# Fitting a minibinder to the sheet of a DUF2294 protein

The surface this binder covers is mostly β-strand, edged by short loops, on a DUF2294 family protein from Actinomycetota. Small and hydrophobic side chains lie there among polar ones, and the 64-residue binder lays its first and third helices across them.

Target sequence: MPDRHHSSQQSIASEIAALYKSHYGRGPTSVAVHVVPGAVVCILEDVNSPTQASLLRYGAVDVADATHQRLQIGMADEMRSIVERAVGRPVRVYVPGFNAEDGATTDTFLLDPEEFPA

Starting binder: MSEEEEDRLIEALIKLLIRAAKASKEERERIIRILERIEKLFKGKKNKRVRIILKIFLDILRKR

This is the structural model for those sequences.
């Protein structure tokens, strides 16, 4: 039988990638999912949309960052649901992370409200 | 480093982030300095996921 963490990691990775693909037109090339006591962290690589790549090319780094962060916030409820279904525990806090230069994002889901004040 | 060792390091970094979230301002600043030292050790290394998580986690902690 597969390990519970391994099965949870697989479902989170595939569903998060699909969600990004639906909003960005393409999926990340890599999704690494880490489940620890108190948190789930997803590390996504190559997440820049063609629009964000163009903004970076023209030096509009702040706009590329803001656009991505706004989309992360917009996807937050869907991502919370994906994680909650996979681990069987409520997500208390979602913390977005993004670096436009590397085309990389982290989606951090805290499972205990007392560990990460909003 | 092996993939398993990299995963263990990444999970340790996540635990530091969780701890920093609960910490006093002074302890949070100490954790930031620890992460900065680790980031320097991985500068130019192949461990892309480690470098990504360090950069982004420092960004998160410095804002709060």
């Amino acid at each position: 039988m597969p390990d519970r963490h391994h099965s949870s990691q697989q479902s989170i990775a595939s569903e998060i990638a699909a969600l990004y693909k639906s909003h960005y037109g393409r999926g990340p090339t890599s999704v690494a999912v880490h489940v620890v006591p108190g948190a789930v962290v997803c590390i996504l690589e190559d997440v820049n949309s063609p629009t964000q790549a163009s903004l970076l090319r023209y030096g509009a780094v702040d706009v590329a960052d803001a656009t991505h962060q706004r989309l992360q916030i917009g996807m937050a409820d869907e991502m919370r649901s994906i994680v909650e279904r996979a681990v069987g525990r409520p997500v208390r806090v979602y913390v977005p992370g993004f670096n436009a230069e590397d085309g990389a994002t982290t989606d951090t889901f805290l499972l205990d409200p007392e560990e990460f004040p909003a | 480093m092996s993939e398993e060792e990299e995963d263990r390091l990444i999970e340790a970094l996540i635990k530091l982030l969780i701890r920093a979230a609960k910490a006093s301002k002074e302890e949070r600043e100490r954790i930031i300095r620890i992460l900065e030292r680790i980031e320097k050790l991985f500068k130019g290394k192949k461990n892309k996921r480690v470098r990504i998580i360090l950069k982004i986690f420092l960004d998160i902690l410095r804002k709060r």

All structures and binding changes here are computed from a model's assessment of each variant's interface, and none is measured. Each round mutates the parent, meaning the best binder so far.

## Round 1

Problem: Binder Arg49, on helix 3, rests against target Ala32 and hydrogen-bonds to target His34. What does Arg49→Thr do?

Solution: The modelled interaction gets weaker, so the parent stays. Thr49 touches target Ile43 instead, and is probably too short to reach arginine's partners.

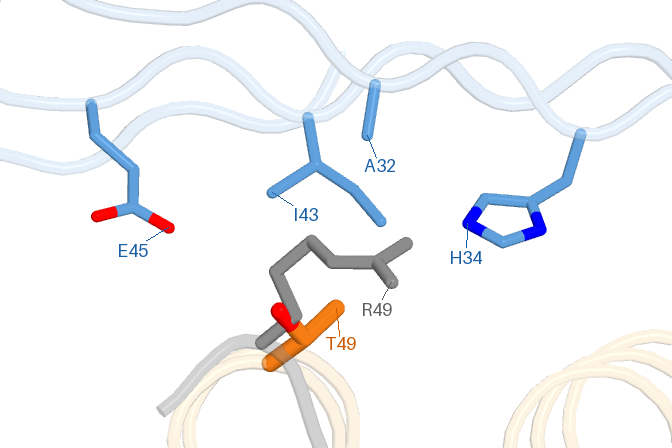
Arg49→Thr near target Ala32, His34, Ile43 and Glu45, with the old side chain gray, the new one orange and target residues blue. The close-ups each come from a single predicted structure, whose polar contacts are dashed; the text counts only contacts that most of the models share.

## Round 2

Problem: How does Arg49→Met fare in the same spot, where arginine meets target Ala32 and His34?

Solution: Predicted binding is reduced, and arginine stays. Met49 lies against target Ile43 and Glu45. Methionine is long but uncharged and cannot donate a side-chain hydrogen bond, which suggests that arginine's polar tip matters as well as its reach.

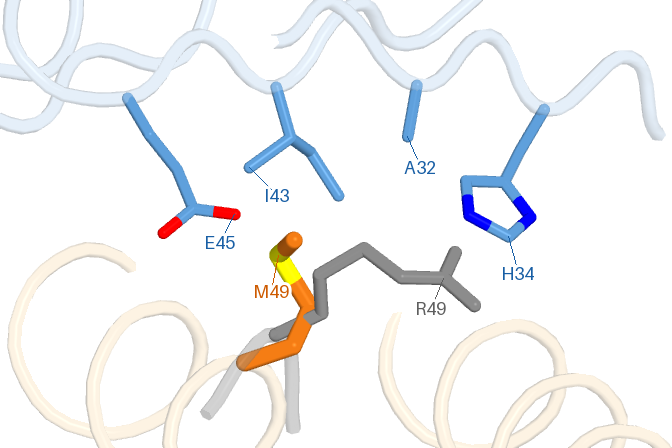
Arg49→Met near target Ala32, His34, Ile43 and Glu45.

## Round 3

Problem: Binder Ile18 touches target Ala39, Arg49 meets target Ala32 and His34, and Lys55 forms a salt bridge with target Asp102. What follows from Ile18→Asp + Arg49→Met + Lys55→Gly?

Solution: The set is predicted to impair binding severely and is dropped. The binder shifts to a different pose, where Asp18 has no lasting partner, Met49 meets target Thr51, Thr67 and Leu71, and Gly55 grazes target Arg70. Losing hydrophobic and polar contacts together may unseat it.

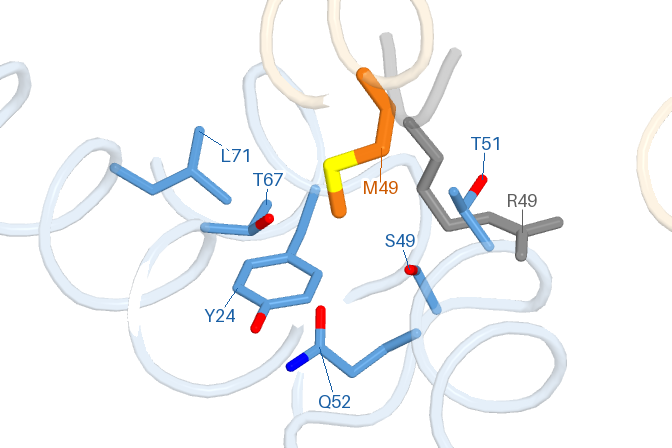
Arg49→Met near target Thr51, Thr67 and Leu71, with the two binders superimposed.

## Round 4

Problem: On helix 1, binder Glu11 lies against target His34 and Val36. What happens with Glu11→Phe?

Solution: The modelled interaction becomes much weaker, and the parent stands. No reliable pose emerges, so new contacts cannot be read. A rigid ring may fit poorly where a flexible, polar side chain sat.

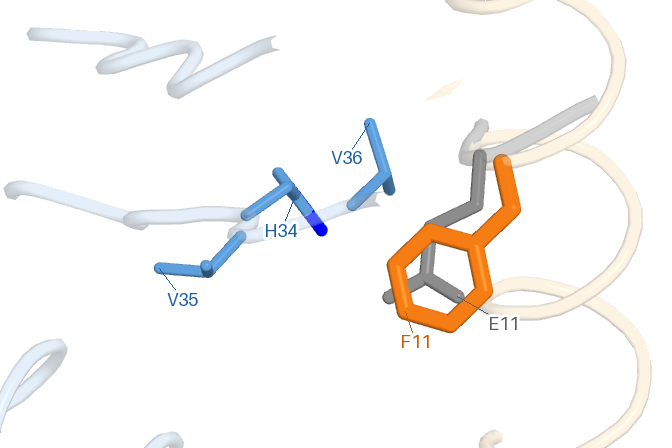
Glu11→Phe near target His34, Val35 and Val36.

## Round 5

Problem: Binder Asp7, one turn earlier, also touches target His34. What is the effect of Asp7→Asn?

Solution: Predicted binding is essentially unchanged, and the mutation is not adopted. Asn7 keeps the contact with a similar shape, so the negative charge seems dispensable.

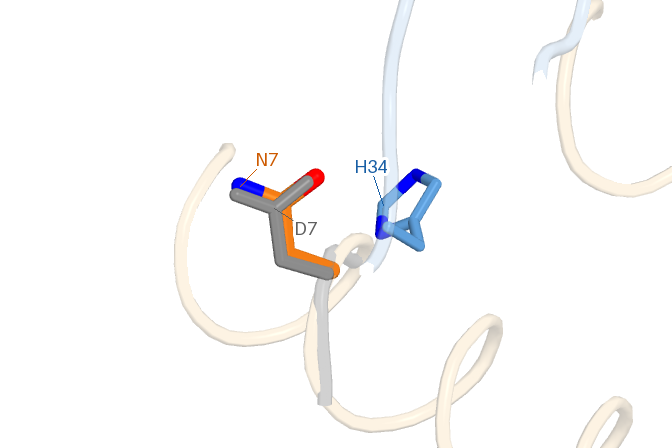
Asp7→Asn beside target His34.

## Round 6

Problem: Binder Ala21 has no regular target contact, Ile52 sits against target Glu45 and Ala104, and Ile53 covers target Ile43. How does Ala21→Gly + Ile52→Leu + Ile53→Gln do?

Solution: Expected affinity falls sharply, and the set is discarded. The model cannot place this binder with confidence. Glycine may loosen helix 1, leucine may fit differently, and glutamine puts a polar group against a hydrophobic partner, but their effects cannot be separated.

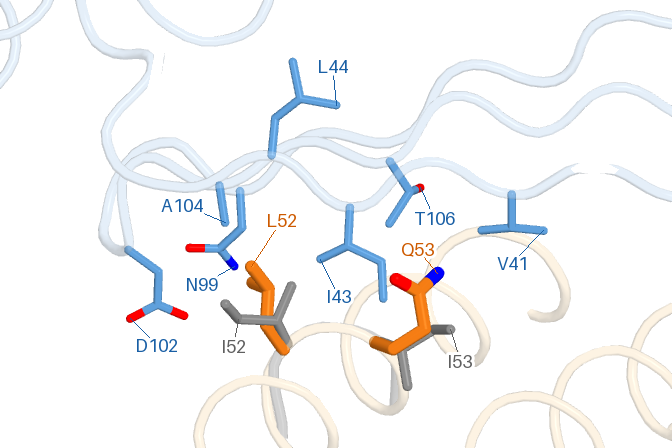
Ile52→Leu + Ile53→Gln, overlaid on the parent's pose near target Val41, Ile43, Ala104 and Thr106.

## Round 7

Problem: Binder Leu58, on helix 3, makes no sustained contact with the target. What comes of Leu58→Ile?

Solution: The mutation is predicted to improve binding, and this variant becomes the parent. Ile58 also stays clear of the target, but binder Ile60 gains a contact with target Gly97. The branched side chain may adjust how the helix sits, an indirect effect at most.

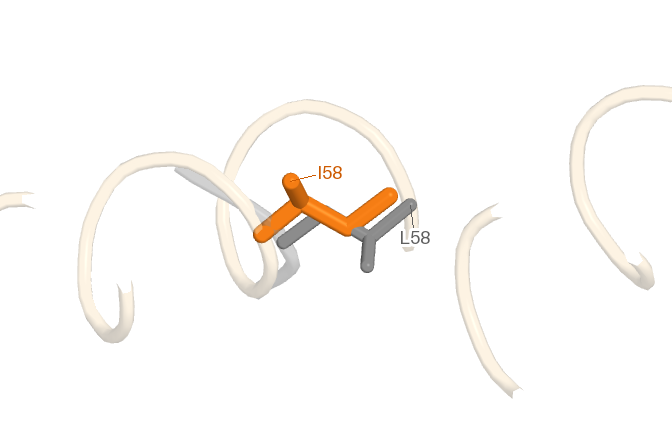
Leu58→Ile, with no target residue close enough to draw.

## Round 8

Problem: Binder Ala23 lies in a loop, without a steady target partner. How does the design respond to Ala23→Leu?

Solution: The modelled interaction weakens, so alanine stays. Leu23 finds no partner either, yet contacts shift elsewhere. Binder Ile10, Lys15 and Arg49 gain contacts with target Ile43, Val36 and His34, respectively. Binder Arg49 loses a salt bridge to target Glu45, while Ile52 and Ile60 leave target Asp102 and Gly97. Extra bulk in the loop perhaps nudges the helices.

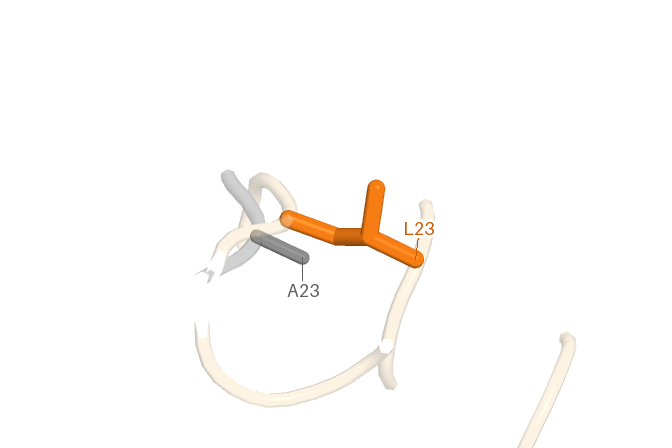
Ala23→Leu, with no target residue within drawing range.

## Round 9

Problem: Binder Leu17, on helix 1, just brushes target Thr108. What does Leu17→Thr bring?

Solution: Predicted binding is about the same, and leucine is kept. Thr17 loses that faint contact. Binder Lys15, Ile18 and Phe57 pick up target Val36, Leu110 and Val41, while Ile18, Ile52 and Ile60 let go of target Ala39, Asp102 and Gly97. These exchanges may roughly cancel.

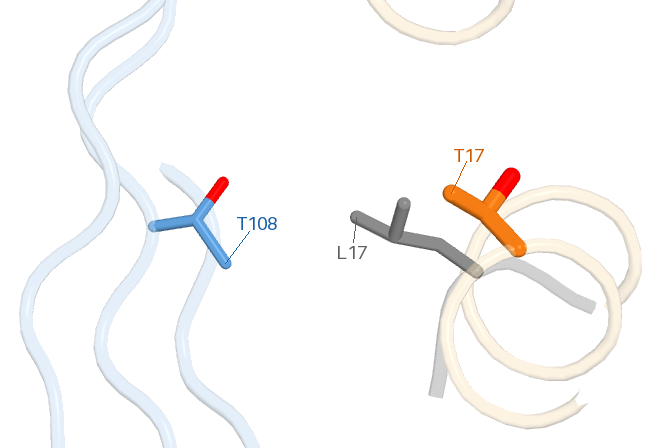
Leu17→Thr near target Thr108.

## Round 10

Problem: Binder Glu11 now hydrogen-bonds to target His34 and touches target Val36, while Ala21 and Arg64 lack steady partners. What results from Glu11→Asp + Ala21→Leu + Arg64→Gln?

Solution: This combination is expected to reduce affinity greatly and is set aside. It yields no trustworthy pose. Aspartate may be too short for glutamate's contacts, although either accompanying mutation could contribute.

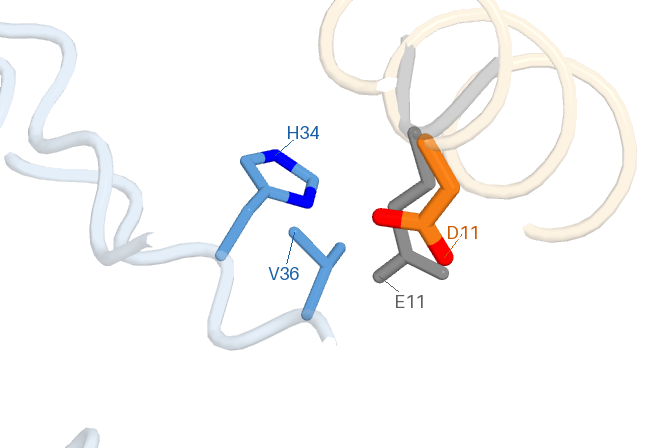
Glu11→Asp, overlaid on the parent's pose near target His34 and Val36.

## Round 11

Problem: Binder Lys48, on helix 3, only skims target Glu45 in this parent. What about Lys48→His?

Solution: Predicted binding is reduced, so lysine remains. His48 skims the same glutamate, and binder Ile18 gains target Leu110, which does not explain the decline. A mostly neutral histidine may forfeit lysine's attraction to this acidic area.

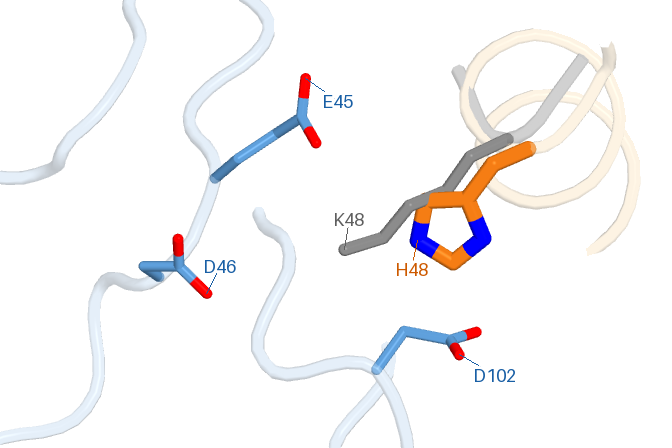
Lys48→His near target Glu45, Asp46 and Asp102.

## Round 12

Problem: Binder Ile56, on helix 3, nestles against target Gly97, Phe98, Asn99, Ala104, Thr105 and Thr106. How does Ile56→His turn out?

Solution: The modelled interaction gets much stronger, making this the new parent. His56 keeps these partners except Gly97 and adds a hydrogen bond to target Thr106. Binder Ile18, Ile52 and Lys55 gain target Gly38, Ile43 and Asn99, while Ile60 leaves target Gly97. A patch lined with threonine and asparagine probably suits a ring that can both pack and hydrogen-bond.

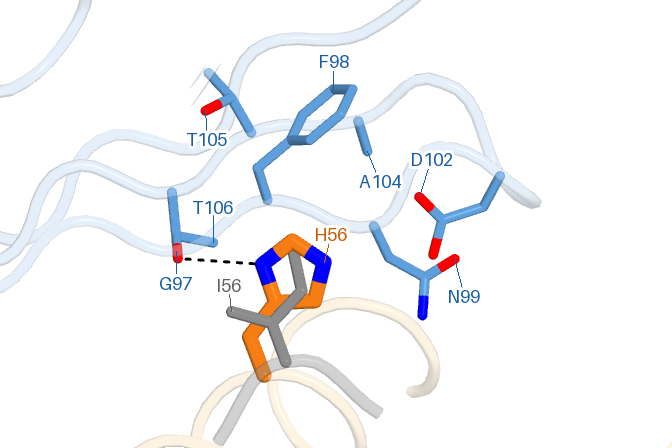
Ile56→His among target Gly97, Phe98, Asn99, Ala104, Thr105 and Thr106.

## Round 13

Problem: Binder Ile14, on helix 1, covers target His34, Val36 and Val41. What is the consequence of Ile14→Lys?

Solution: Lysine is predicted to impair binding heavily and is not kept. The binder's placement becomes uncertain. Burying a charge against two valines would strip away its water with little compensation, a likely cause.

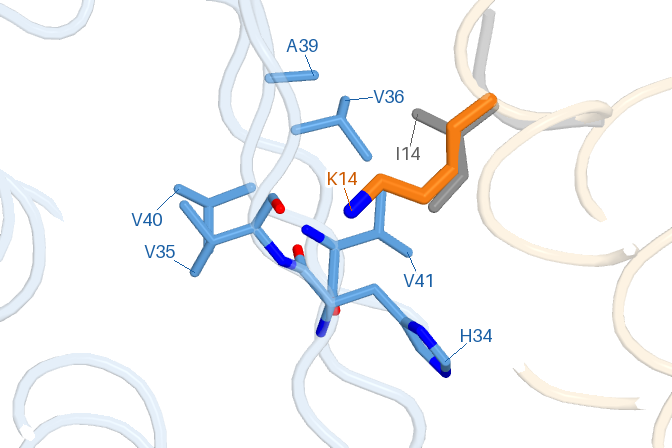
Ile14→Lys, overlaid on the parent's pose near target His34, Val36 and Val41.

## Round 14

Problem: Binder Asp7 still rests on target His34. Where does Asp7→Gly lead?

Solution: Expected affinity drops, and the parent holds. Gly7 hardly reaches the histidine. Since asparagine was tolerated, the cost probably comes from losing the side chain or destabilizing the helix, rather than from losing the charge.

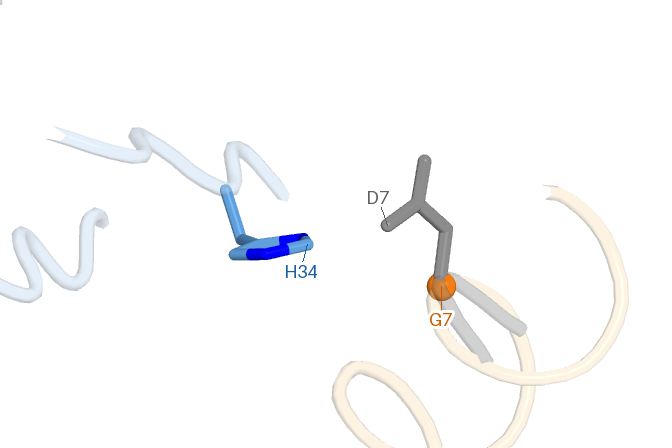
Asp7→Gly beside target His34.

## Round 15

Problem: Binder Ile10 touches target His34, Lys48 now forms a salt bridge with target Glu45, and Ile60 rests on target Val95. What does Ile10→Asn + Lys48→Ser + Ile60→Ala do?

Solution: Predicted binding is greatly reduced, and the set is rejected. Asn10 still meets His34, but Ser48 has no steady partner and Ala60 scarcely reaches Val95. Binder Glu11 also loses its hydrogen bond to target His34, and Lys55 leaves target Asn99. Several separate losses plausibly add up.

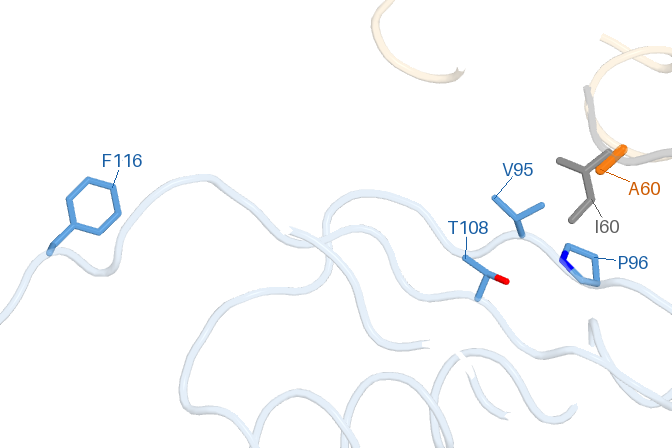
Ile60→Ala near target Val95, Pro96 and Thr108.

## Round 16

Problem: Binder Asp7 touches target His34, and Leu17 brushes target Thr108. In this parent, Ala21 meets target Glu115 and Phe116, with a backbone hydrogen bond to the latter. How does Asp7→Asn + Leu17→Phe + Ala21→Tyr fare?

Solution: The combination is expected to enhance affinity and is carried forward. Asn7 stays on His34, Phe17 lightly touches target Val95 and Thr108, and Tyr21 trades alanine's partners for target Val93, Val95 and Leu110. Binder Glu11 loses its contact and hydrogen bond with His34. Aromatic cover over a hydrophobic patch is a plausible reason, especially as Asp7→Asn alone was neutral earlier, but neither ring is tested by itself.

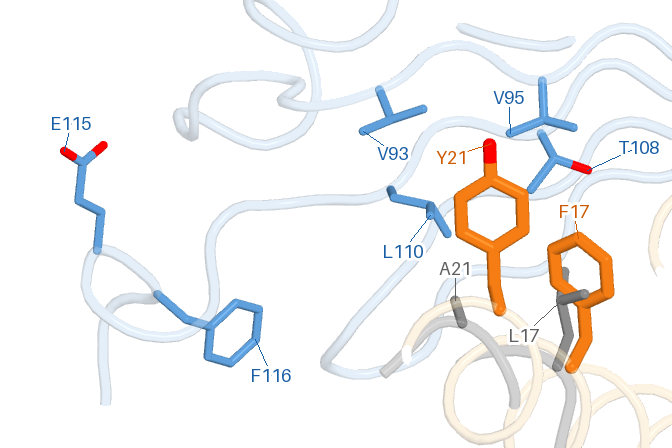
Leu17→Phe + Ala21→Tyr near target Val93, Val95, Thr108 and Leu110.

## The resulting design

The best design carries Asp7→Asn + Leu17→Phe + Ala21→Tyr + Ile56→His + Leu58→Ile. Its interface is modelled with confidence, and its predicted binding is far stronger than the starting binder's.

Final binder: MSEEEENRLIEALIKLFIRAYKASKEERERIIRILERIEKLFKGKKNKRVRIILKHFIDILRKR

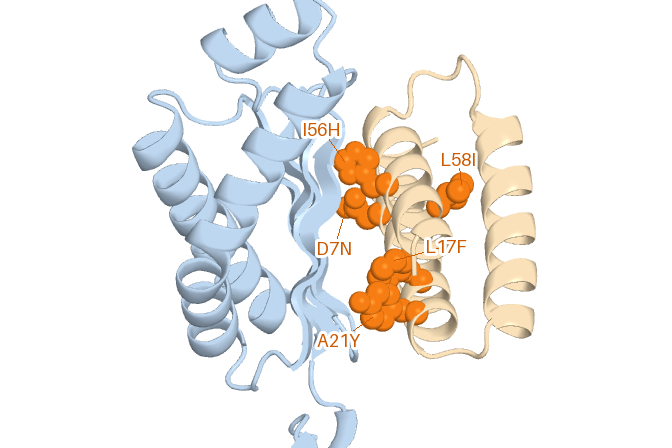
The final complex, with the target pale blue, the binder pale orange and side chains that differ from the start as orange spheres.

## What this target wants

The predictions favor hydrophobic cover on the sheet's nonpolar residues. Binder Ile14 and Phe57 meet target Val41, Ile18 meets target Gly38 and Ala39, and Ile52 and Ile53 meet target Ile43. Binder Tyr21 and Ile60 share target Val95, with the tyrosine extending to Val93 and Leu110. Of these positions, only 14 is tested alone.

At the polar patches, the predictions favor matching chemistry. The clearest case is binder His56, hydrogen-bonded to target Thr106. Binder position 48 prefers lysine opposite target Glu45, and position 7 accepts aspartate or asparagine against target His34. Binder position 49 prefers arginine, although the final model shows it against target Ala32 and Ile43 without its original hydrogen bond.

The predictions argue against lysine at binder position 14, phenylalanine at 11, glycine at 7, and uncharged replacements at 48 and 49. Positions off the interface also deserve care, since mutations at binder 23 and 58 move predicted binding in opposite directions.